# Nanobody substitutions against a Tistrella acyl carrier protein

Target, acyl carrier protein from Tistrella: MTTTETWQRAISDWIVENYRRRHGGDPGPVDLDTDIIESRILDSLSIMNFVAFLEELVEREIDIAKIDIENMRTIRRIRDGVLGEVA

Starting nanobody, numbered sequentially like the target: QVQLVESGGGLVQAGGSLRLSCAASGLTFPVEHMGWFRQAPGKEREFVAAIGSGGDTDYADSVKGRFTISRDNSKNTQYLQMNSLKPEDTAVYYCAALTWDTTRGGTLRLYWGQGTQVTVSS

Predicted starting complex, target first:
């Protein structure tokens, strides 16, 4: 199992569990291309907690200049755009 | 140059209270969200609290009912009131501020303070 596959699973799990903590209930299907920002599955108040989670996941600080709204829209973009430079 | 400066940390006995402050300066965009994280020795950094520009809040389960986050937008300052403190709350507390420039489709910028030590003795 590759590091990116491990990260992808961890990110998906975190998003679903965060949604349950924040809003209750199931966010519905969350796949690689679900727009988690537009759908409000990842609400704006959760973004700081999410970045902290990502830094722990990759075991290093993430360059905050690379965290923008477009790179956060989908798990695919997070995997490839935000985290890809560290892998 | 953006700076976040924490203050109000220190040594306190269990059951006591502390109020942390975090002032932001040098920002080129409005602060949308403010928050606090903490890291105890040998542990991962963890989320504590966040507050949005509209006043809505979020807390880690471990601090709900004991900690209250607030902000003064006129001063770009946030506060964390910590009541009923426990030894498990001992950590370096980091403030954070999230900004974005919505005029270009959103450029998200996250800033961190250098941290302030909170020590809760039993």
């Amino acid at each position: 199992m590759t590091t990116t596959e491990t990260w992808q699973r961890a990110i998906s799990d975190w998003i679903v569990e965060n949604y349950r903590r924040r809003h209750g209930g199931d966010p519905g299907p969350v796949d690689l291309d679900t727009d988690i920002i537009e759908s409000r599955i990842l609400d704006s108040l959760s973004i700081m907690n999410f970045v902290a989670f990502l830094e722990e996941l990759v075991e290093r600080e993430i360059d905050i200049a690379k965290i923008d709204i477009e790179n956060m829209r989908t798990i695919r973009r997070i995997r490839d755009g935000v985290l890809g430079e560290v892998a | 140059q953006v700076q976040l400066v924490e203050s109000g940390g220190g040594l306190v006995q269990a059951g006591g209270s502390l109020r942390l402050s975090c002032a932001a300066s040098g920002l080129t965009f409005p602060v949308e969200h403010m928050g606090w994280f903490r890291q105890a020795p040998g542990k991962e950094r963890e989320f504590v609290a966040a507050i949005g520009s509209g006043g809505d809040t979020d807390y880690a389960d471990s601090v709900k009912g004991r900690f209250t986050i607030s902000r003064d937008n006129s001063k770009n300052t946030q506060y964390l009131q910590m009541n009923s403190l426990k030894p498990e709350d001992t950590a370096v507390y980091y403030c954070a501020a999230l900004t974005w420039d919505t005029t270009r489709g959103g450029t998200l910028r996250l800033y961190w303070g250098q941290g302030t030590q909170v020590t809760v003795s039993s």

All structures and changes in binding described here are predicted, not measured.

## CDR1 and CDR3 near target Met48 and Ile69

Q: The first mutant carries p.Gly35Ser in CDR1 and p.Gly105Trp and p.Gly106Lys in CDR3. Binder Gly35 grazes target Met48, and the other two glycines graze target Ile69. Is it predicted to outperform the incumbent, the best design so far?

A: No, it underperforms badly, with no reliable pose. Glycine fits tight spaces and unusual turns, so the added side chains may crowd the interface or distort a loop.

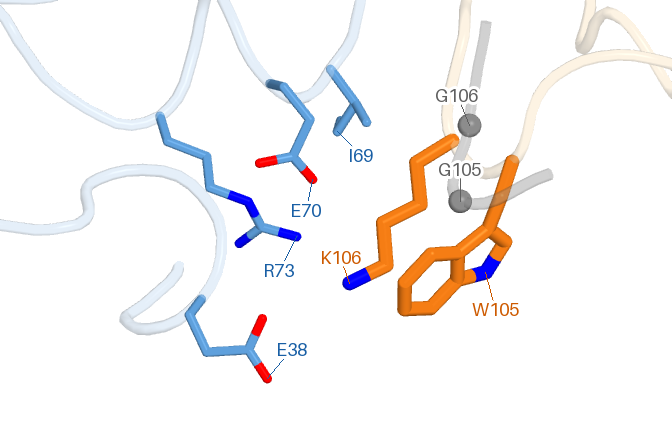
p.Gly105Trp and p.Gly106Lys overlaid on the incumbent's pose near target Ile69 and Glu70, with old side chains gray, new ones orange and target residues blue. The close-ups each come from a single predicted structure, whose polar contacts are dashed; a bond that most other predictions lack is treated as absent in the text.

Q: Binder Leu108 rests on target Ile67 and Asp68, and binder Leu110 on target Met48 and Val51. After p.Gly35Ser, p.Leu108Pro and p.Leu110Val, is binding expected to be more or less avid?

A: Far less avid, it seems, and the complex cannot be modelled confidently. Proline restricts the backbone and valine shortens a hydrophobic contact, but p.Gly35Ser could also be responsible.

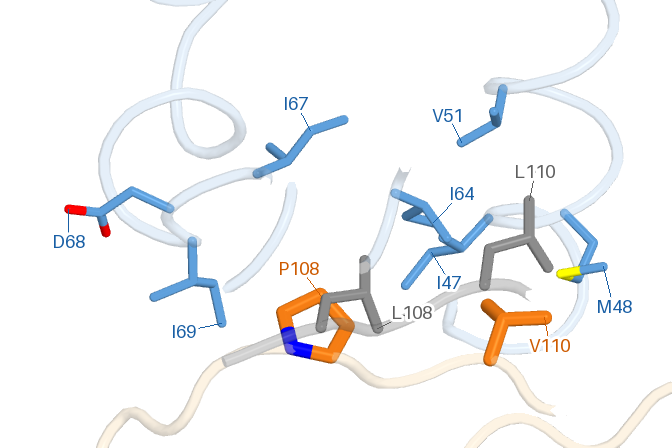
p.Leu108Pro and p.Leu110Val near target Met48, Val51 and Ile67.

Q: A mutant combines p.Gly105Leu, p.Gly106Asn and p.Leu110Val, replacing both glycines beside target Ile69 and the leucine on target Met48. Is this a predicted gain, a loss, or neutral?

A: A loss, again without a dependable pose. Val110 recurs from the previous mutant, suggesting, without proving, that the leucine's reach matters.

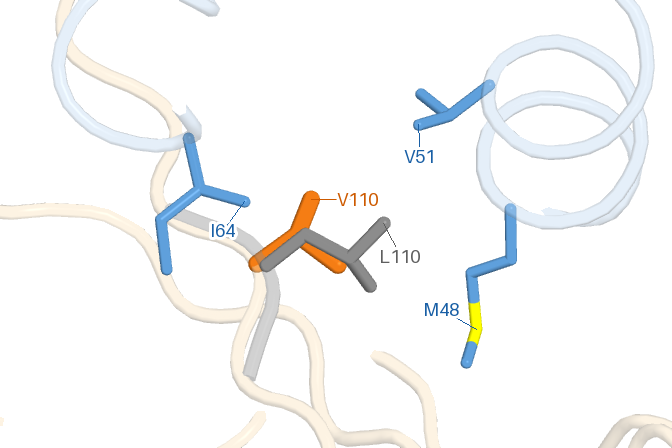
p.Leu110Val near target Met48, Val51 and Ile64.

Q: Binder Gly106 and Thr107 only brush target Asp68, the glycine also brushing target Ile69, and binder Arg109 has no lasting contact. Is a mutant with p.Gly106Asn, p.Thr107Ile and p.Arg109Tyr predicted to outperform the incumbent?

A: Yes, and it becomes the incumbent with all three substitutions. Asn106 packs against target Ile69 and forms a backbone-to-backbone hydrogen bond with it. Ile107 lies on target Lys66 and Asp68, and Tyr109 on that same lysine, although a few contacts with the target's helices lapse.

CDR3 probably now pairs better with the target strand. Isoleucine favors an extended backbone, and tyrosine can cover a lysine's hydrocarbon stem without arginine's like charge. The individual contributions cannot be separated.

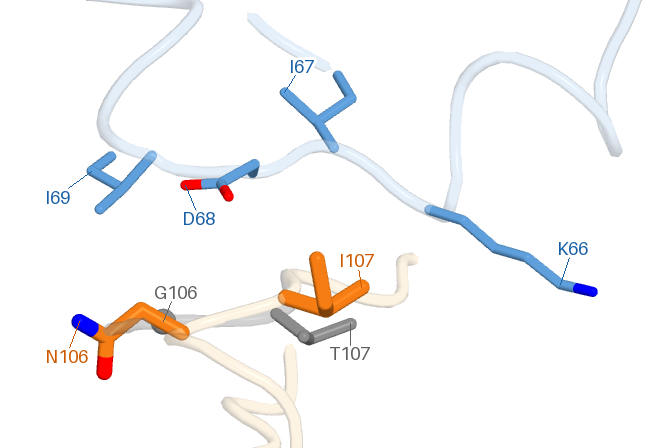
p.Thr107Ile and p.Gly106Asn along target Lys66 to Ile69, with the old binder overlaid on the new pose.

## Target Leu45 and the target strand

Q: In the binder's CDR2, Gly52 and Asp56 lightly touch target Leu45. Do p.Gly52Lys and p.Asp56Ser make predicted binding more or less avid?

A: Less avid, it seems. Both new residues pack against target Leu45, and Lys52 hydrogen-bonds to target Ser44. These added contacts do not explain the decline.

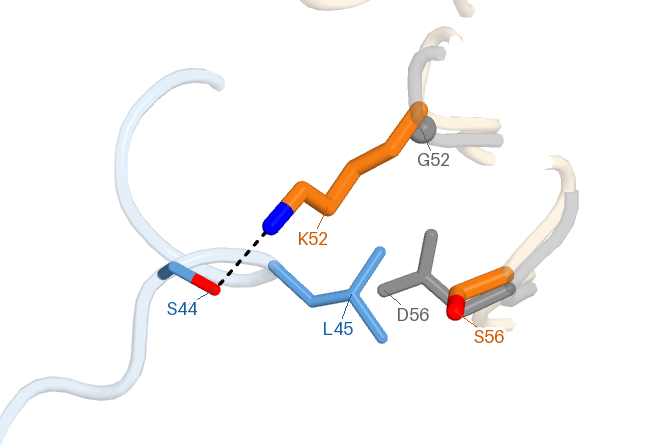
p.Gly52Lys and p.Asp56Ser beside target Ser44 and Leu45.

Q: Binder Gly105 now skims target Asp68, while binder Ile107 covers target Lys66 and Asp68. Is p.Gly105Leu with p.Ile107Arg a predicted gain, a loss, or neutral?

A: A loss. Leu105 adds no real contact, and Arg107 trades the strand packing for a hydrogen bond to the backbone of target Ala65. Elsewhere the contacts shuffle, and binder Trp112 loses its hydrogen bond to target Glu55. A long cation may be a poor substitute for isoleucine beside a lysine.

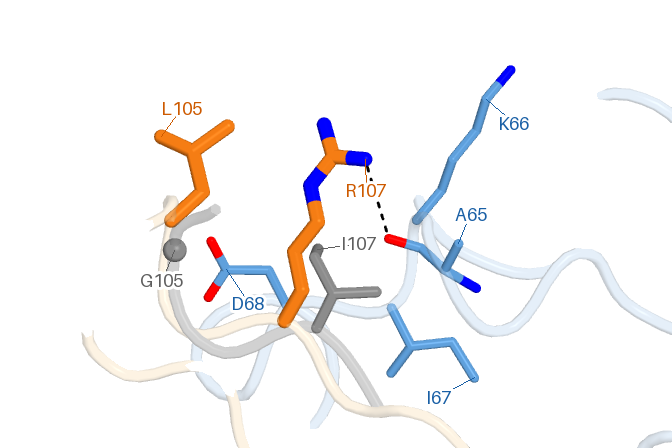
p.Ile107Arg and p.Gly105Leu along target Ala65 to Asp68.

Q: Binder Leu108 shares a backbone hydrogen bond with target Ile67, and binder Tyr109 leans on target Lys66. Are p.Leu108Tyr and p.Tyr109Trp together predicted to beat the incumbent?

A: No, the mutant underperforms. Tyr108 keeps the bond and reaches target Ile47 and Ile69, but Trp109 shifts to target Ile64 and binder Ile107 leaves target Asp68. The larger rings may disturb the loop's fit along the strand.

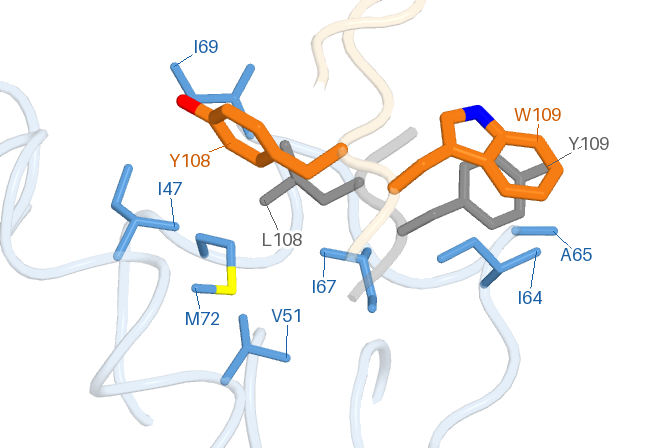
p.Leu108Tyr and p.Tyr109Trp among target Ile47, Ile64, Ile67 and Ile69.

## The target helices and their neighbors

Q: Binder Gly35 sits just within reach of target Met48, and binder Gly105 of target Asp68. After p.Gly35Glu and p.Gly105Gln, is expected binding more or less avid?

A: Much less avid, with no trustworthy pose. Serine at 35 also accompanied large losses, so lack of room is a plausible common cause, and a buried charge could add to it.

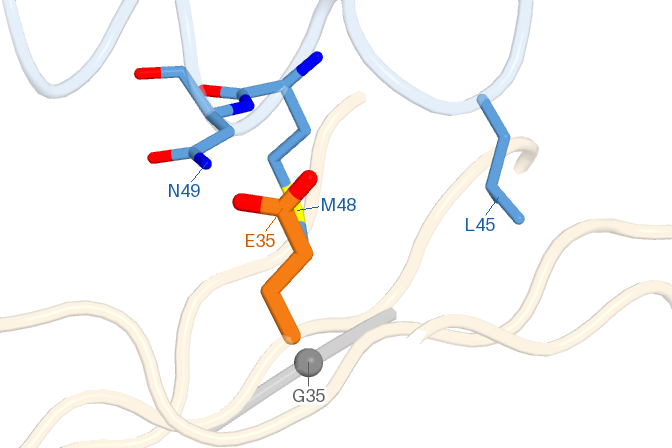
p.Gly35Glu overlaid on the incumbent's pose near target Leu45, Met48 and Asn49.

Q: Binder Asp58 forms salt bridges with target Arg21 and Arg22, and binder Leu108 bonds to the target strand. How does p.Asp58Gln with p.Leu108Ser rate in prediction: gain, loss, or neutral?

A: A large loss, leaving the pose unresolved. Neutral glutamine cannot form salt bridges, and serine removes a hydrophobic side chain beside the strand. Either could be decisive.

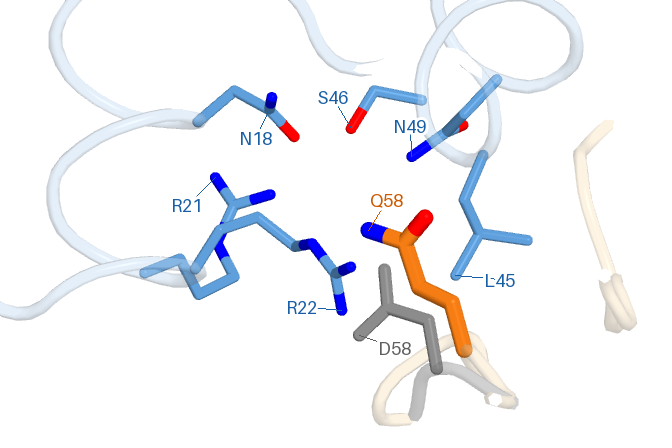
p.Asp58Gln near target Arg21, Arg22 and Leu45.

Q: Binder Leu98 contacts target Met48, Asn106 bonds to target Ile69, and Tyr109 meets target Lys66. Is a mutant with p.Leu98Ile, p.Asn106His and p.Tyr109Pro predicted to outperform the incumbent?

A: No, it falls far short. Ile98 retains its contact, but His106 loses the backbone bond and settles on target Asp68, while Pro109 moves to target Ile64. Weakened strand pairing probably outweighs a few added helix contacts.

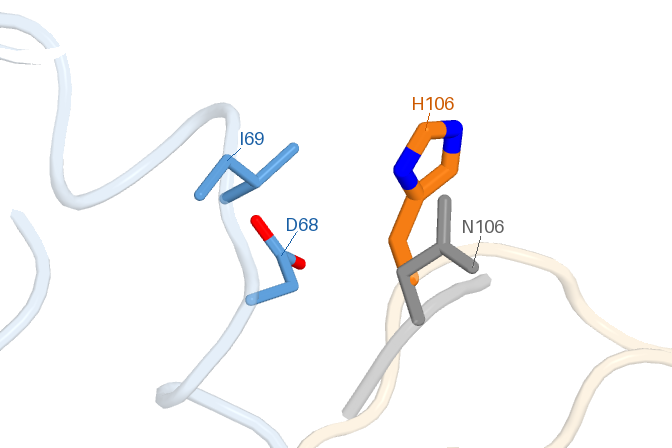
p.Asn106His beside target Asp68 and Ile69.

Q: Binder His33 hydrogen-bonds to the backbone of target Ser44 and packs on target Leu45 and Met48. Binder Gly52 grazes target Leu45, and Trp100 rests on target Ile69. After p.His33Ala, p.Gly52Lys and p.Trp100Leu, is modelled binding more or less avid?

A: Apparently neither, so the incumbent stays. Ala33 and Leu100 make only faint contact, but Lys52 hydrogen-bonds to target Ser44 and packs on target Leu45. Binder Leu108 picks up target Ile69, and Leu98 regains target Ile47. These replacements may offset what is removed.

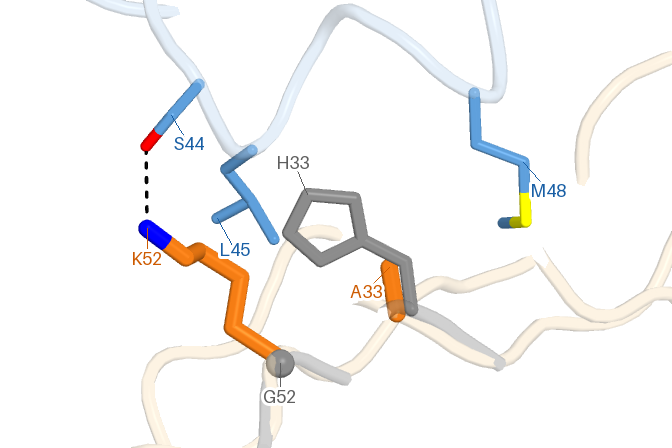
p.His33Ala and p.Gly52Lys near target Ser44, Leu45 and Met48.

Q: Binder Asp58 holds the two target arginines, Ile107 lies on the target strand, and Leu110 sits against target Met48, Val51 and Ala52. Are p.Asp58Tyr, p.Ile107Ser and p.Leu110Met a predicted gain, a loss, or neutral?

A: A large loss, and no convincing pose emerges. Methionine is still hydrophobic, but its shape differs from leucine's, and the other substitutions remove a charge and a packing surface. No single cause stands out.

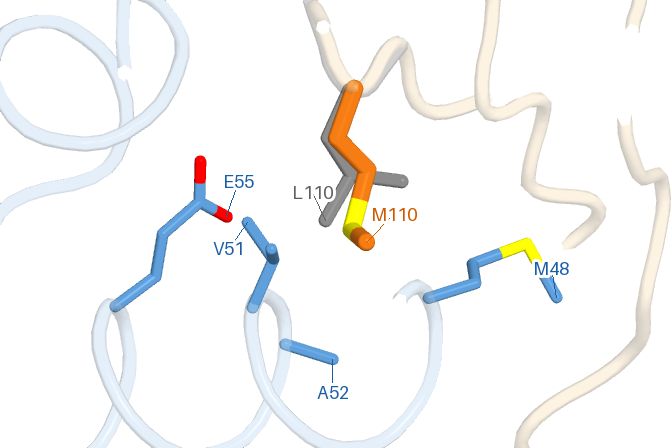
p.Leu110Met overlaid on the incumbent's pose near target Met48, Val51 and Ala52.

Q: Binder Leu98 and Leu110 both press on target Met48. Do the predictions put p.Leu98Gly with p.Leu110Val ahead of the incumbent?

A: No, far behind, with the binder's placement uncertain. Shortening both side chains probably leaves the methionine poorly enclosed.

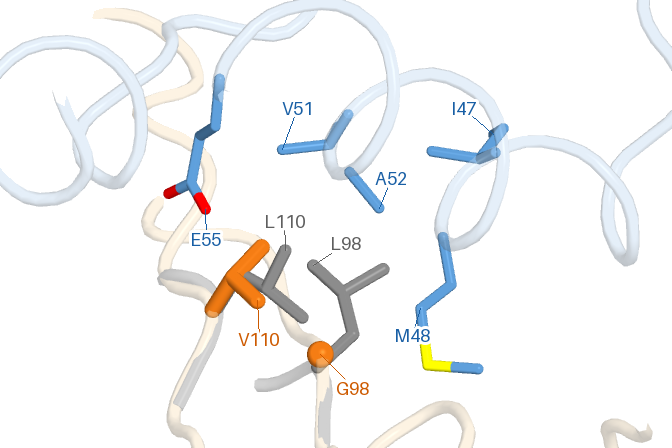
p.Leu110Val and p.Leu98Gly overlaid on the incumbent's pose near target Ile47, Met48 and Val51.

## CDR2 and CDR3 across the interface

Q: Binder Asp58 pairs with target Arg21 and Arg22, Trp100 touches target Ile69, and Ile107 covers target Lys66 and Asp68. After p.Asp58Tyr, p.Trp100Leu and p.Ile107Ser, is predicted binding more or less avid?

A: Far less avid, it seems. Tyr58 packs against target Arg22 without either salt bridge, and binder Tyr59 loses its backbone hydrogen bond to target Arg21. Ser107 only skims the strand, and Leu100 makes no stable contact. The arginine site and the strand probably weaken together.

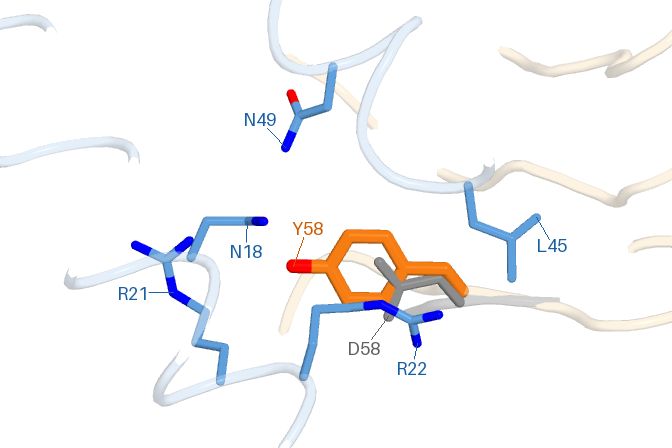
p.Asp58Tyr near target Arg21, Arg22 and Leu45.

Q: Binder Gly54 in CDR2 has no persistent target contact, and binder Trp100 packs against target Ile69. Is p.Gly54Asp with p.Trp100Leu a predicted gain, a loss, or neutral?

A: A gain, and both substitutions pass into the new incumbent. Leu100 only grazes target Ile69, while binder Leu108 now packs against it, as in the Ala33 mutant. Removing the bulky ring may let Leu108 settle, provided the other contacts hold. Asp54 makes no steady contact, so its role is unexplained and neither substitution can take sole credit.

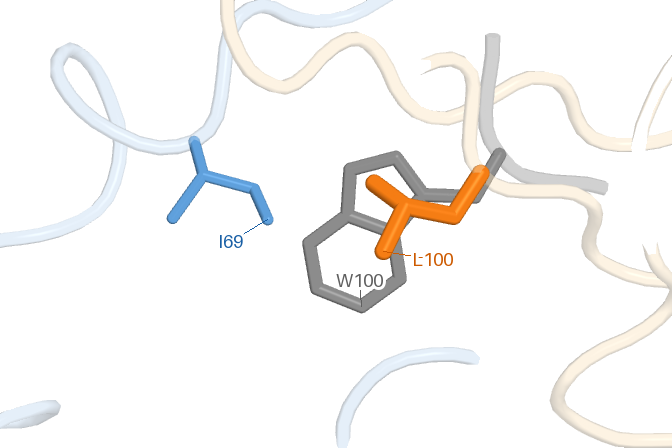
p.Trp100Leu beside target Ile69.

Q: Binder Asp58 bridges the target arginines, Ile107 covers target Lys66 and Asp68, and Leu108 engages target Ile67 and Ile69. Are p.Asp58Glu, p.Ile107Phe and p.Leu108Ile predicted to improve on the incumbent?

A: No, the mutant underperforms by a wide margin. Glu58 keeps the charge yet loses both salt bridges, and binder Tyr59 again lets go of target Arg21. Phe107 loses target Lys66, whereas Ile108 preserves the leucine's contacts. Side-chain length at 58 probably matters as well as charge.

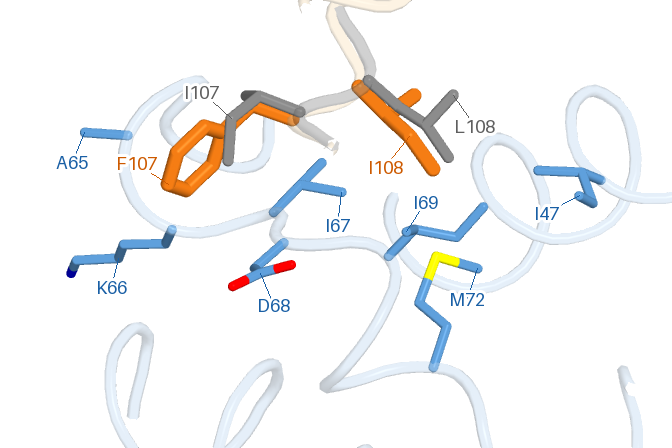
p.Leu108Ile and p.Ile107Phe near target Lys66 to Ile69.

Q: Binder Gly35 lies close to target Met48, and binder Tyr109 rests on target Lys66. After p.Gly35Arg and p.Tyr109Phe, is expected binding more or less avid?

A: Much less avid, with no credible pose. Phenylalanine removes only a hydroxyl, so arginine is the likelier cause. Small, acidic and basic replacements for Gly35 have all accompanied large losses, consistent with a cramped site.

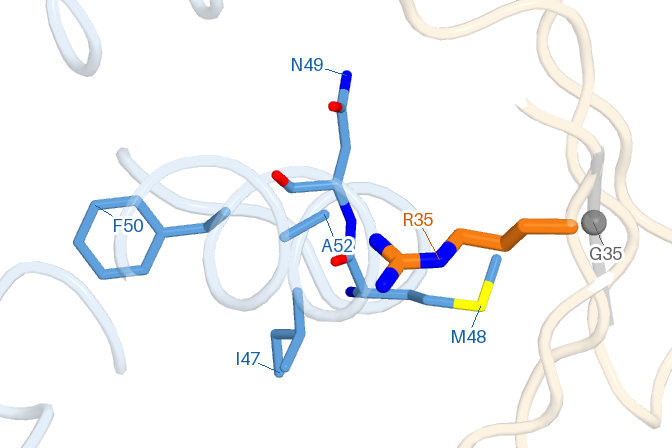
p.Gly35Arg overlaid on the incumbent's pose near target Met48, Asn49 and Ala52.

Q: Binder Asp56 packs on target Leu45, Tyr59 forms a backbone hydrogen bond to target Arg21, and Ile107 lies along the target strand. Are p.Asp56Asn, p.Tyr59Leu and p.Ile107Lys a predicted gain, a loss, or neutral?

A: A large loss. Leu59 keeps the bond, but Asn56 loosens its contact and Lys107 merely brushes target Ala65 and Ile67. Binder Tyr109 loses target Lys66, and Leu110 loses target Ala52. As with Arg107, losing isoleucine's packing may unsettle CDR3.

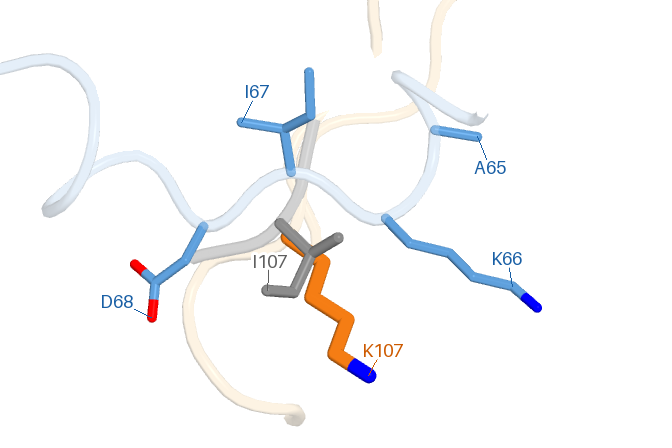
p.Ile107Lys along target Ala65 to Asp68.

Q: Binder Leu110 packs on target Met48, Val51 and Ala52 and now shares a backbone hydrogen bond with target Ala65. Is p.Leu110Ile, combined with p.Asp58Tyr at the target arginines and p.Ile107Ser on the strand, predicted to outperform the incumbent?

A: No, it does far worse and yields no reliable pose. The Tyr58 and Ser107 pair retains a pose only in the mutant that keeps Leu110, hinting that neither isoleucine nor methionine reproduces leucine's fit.

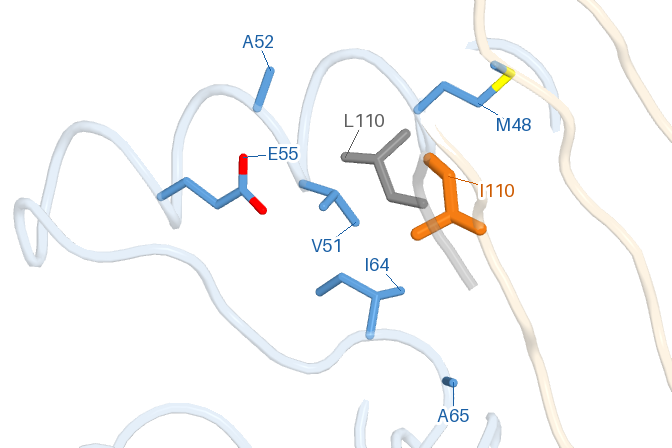
p.Leu110Ile near target Met48, Val51, Ala52 and Ala65.

## The whole interface

The best design carries p.Gly54Asp, p.Trp100Leu, p.Gly106Asn, p.Thr107Ile and p.Arg109Tyr. It is predicted to bind far better than the starting nanobody, with moderate confidence in the modelled interface.

Final nanobody: QVQLVESGGGLVQAGGSLRLSCAASGLTFPVEHMGWFRQAPGKEREFVAAIGSDGDTDYADSVKGRFTISRDNSKNTQYLQMNSLKPEDTAVYYCAALTLDTTRGNILYLYWGQGTQVTVSS

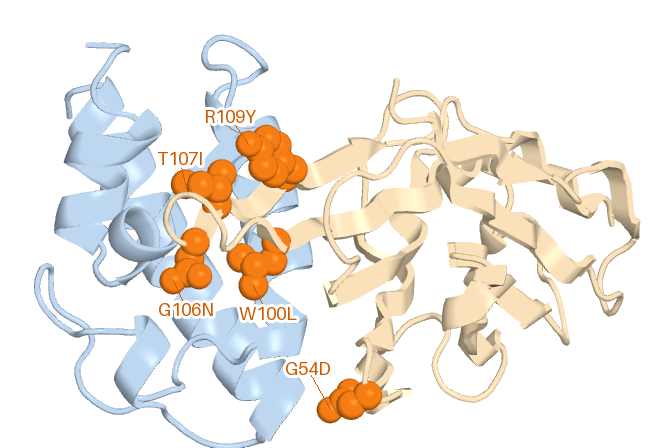
The final complex, with the target pale blue, the binder pale orange and side chains that differ from the start shown as orange spheres.

The predictions favor a CDR3 that runs along target Ala65 to Ile69, making backbone hydrogen bonds through binder Asn106, Leu108 and Leu110. Hydrophobic Ile107 and aromatic Tyr109 cover target Lys66, and leucine can replace the bulky tryptophan at binder position 100.

On the helical face, they favor binder Leu98 and Leu110 around target Met48, with glycine at binder position 35. Binder Asp58 supplies a short acidic side chain for target Arg21 and Arg22. In the binder's framework, Arg45 pairs with target Glu55 and Glu56, and Phe37, Phe47 and Trp112 add aromatic packing, though none of these is varied.

The predictions argue against any side chain at binder position 35, replacing Asp58 or Leu110, basic or small polar residues at 107, and proline along the paired strand. Since the substitutions always come in groups, these preferences remain inferences from recurring patterns.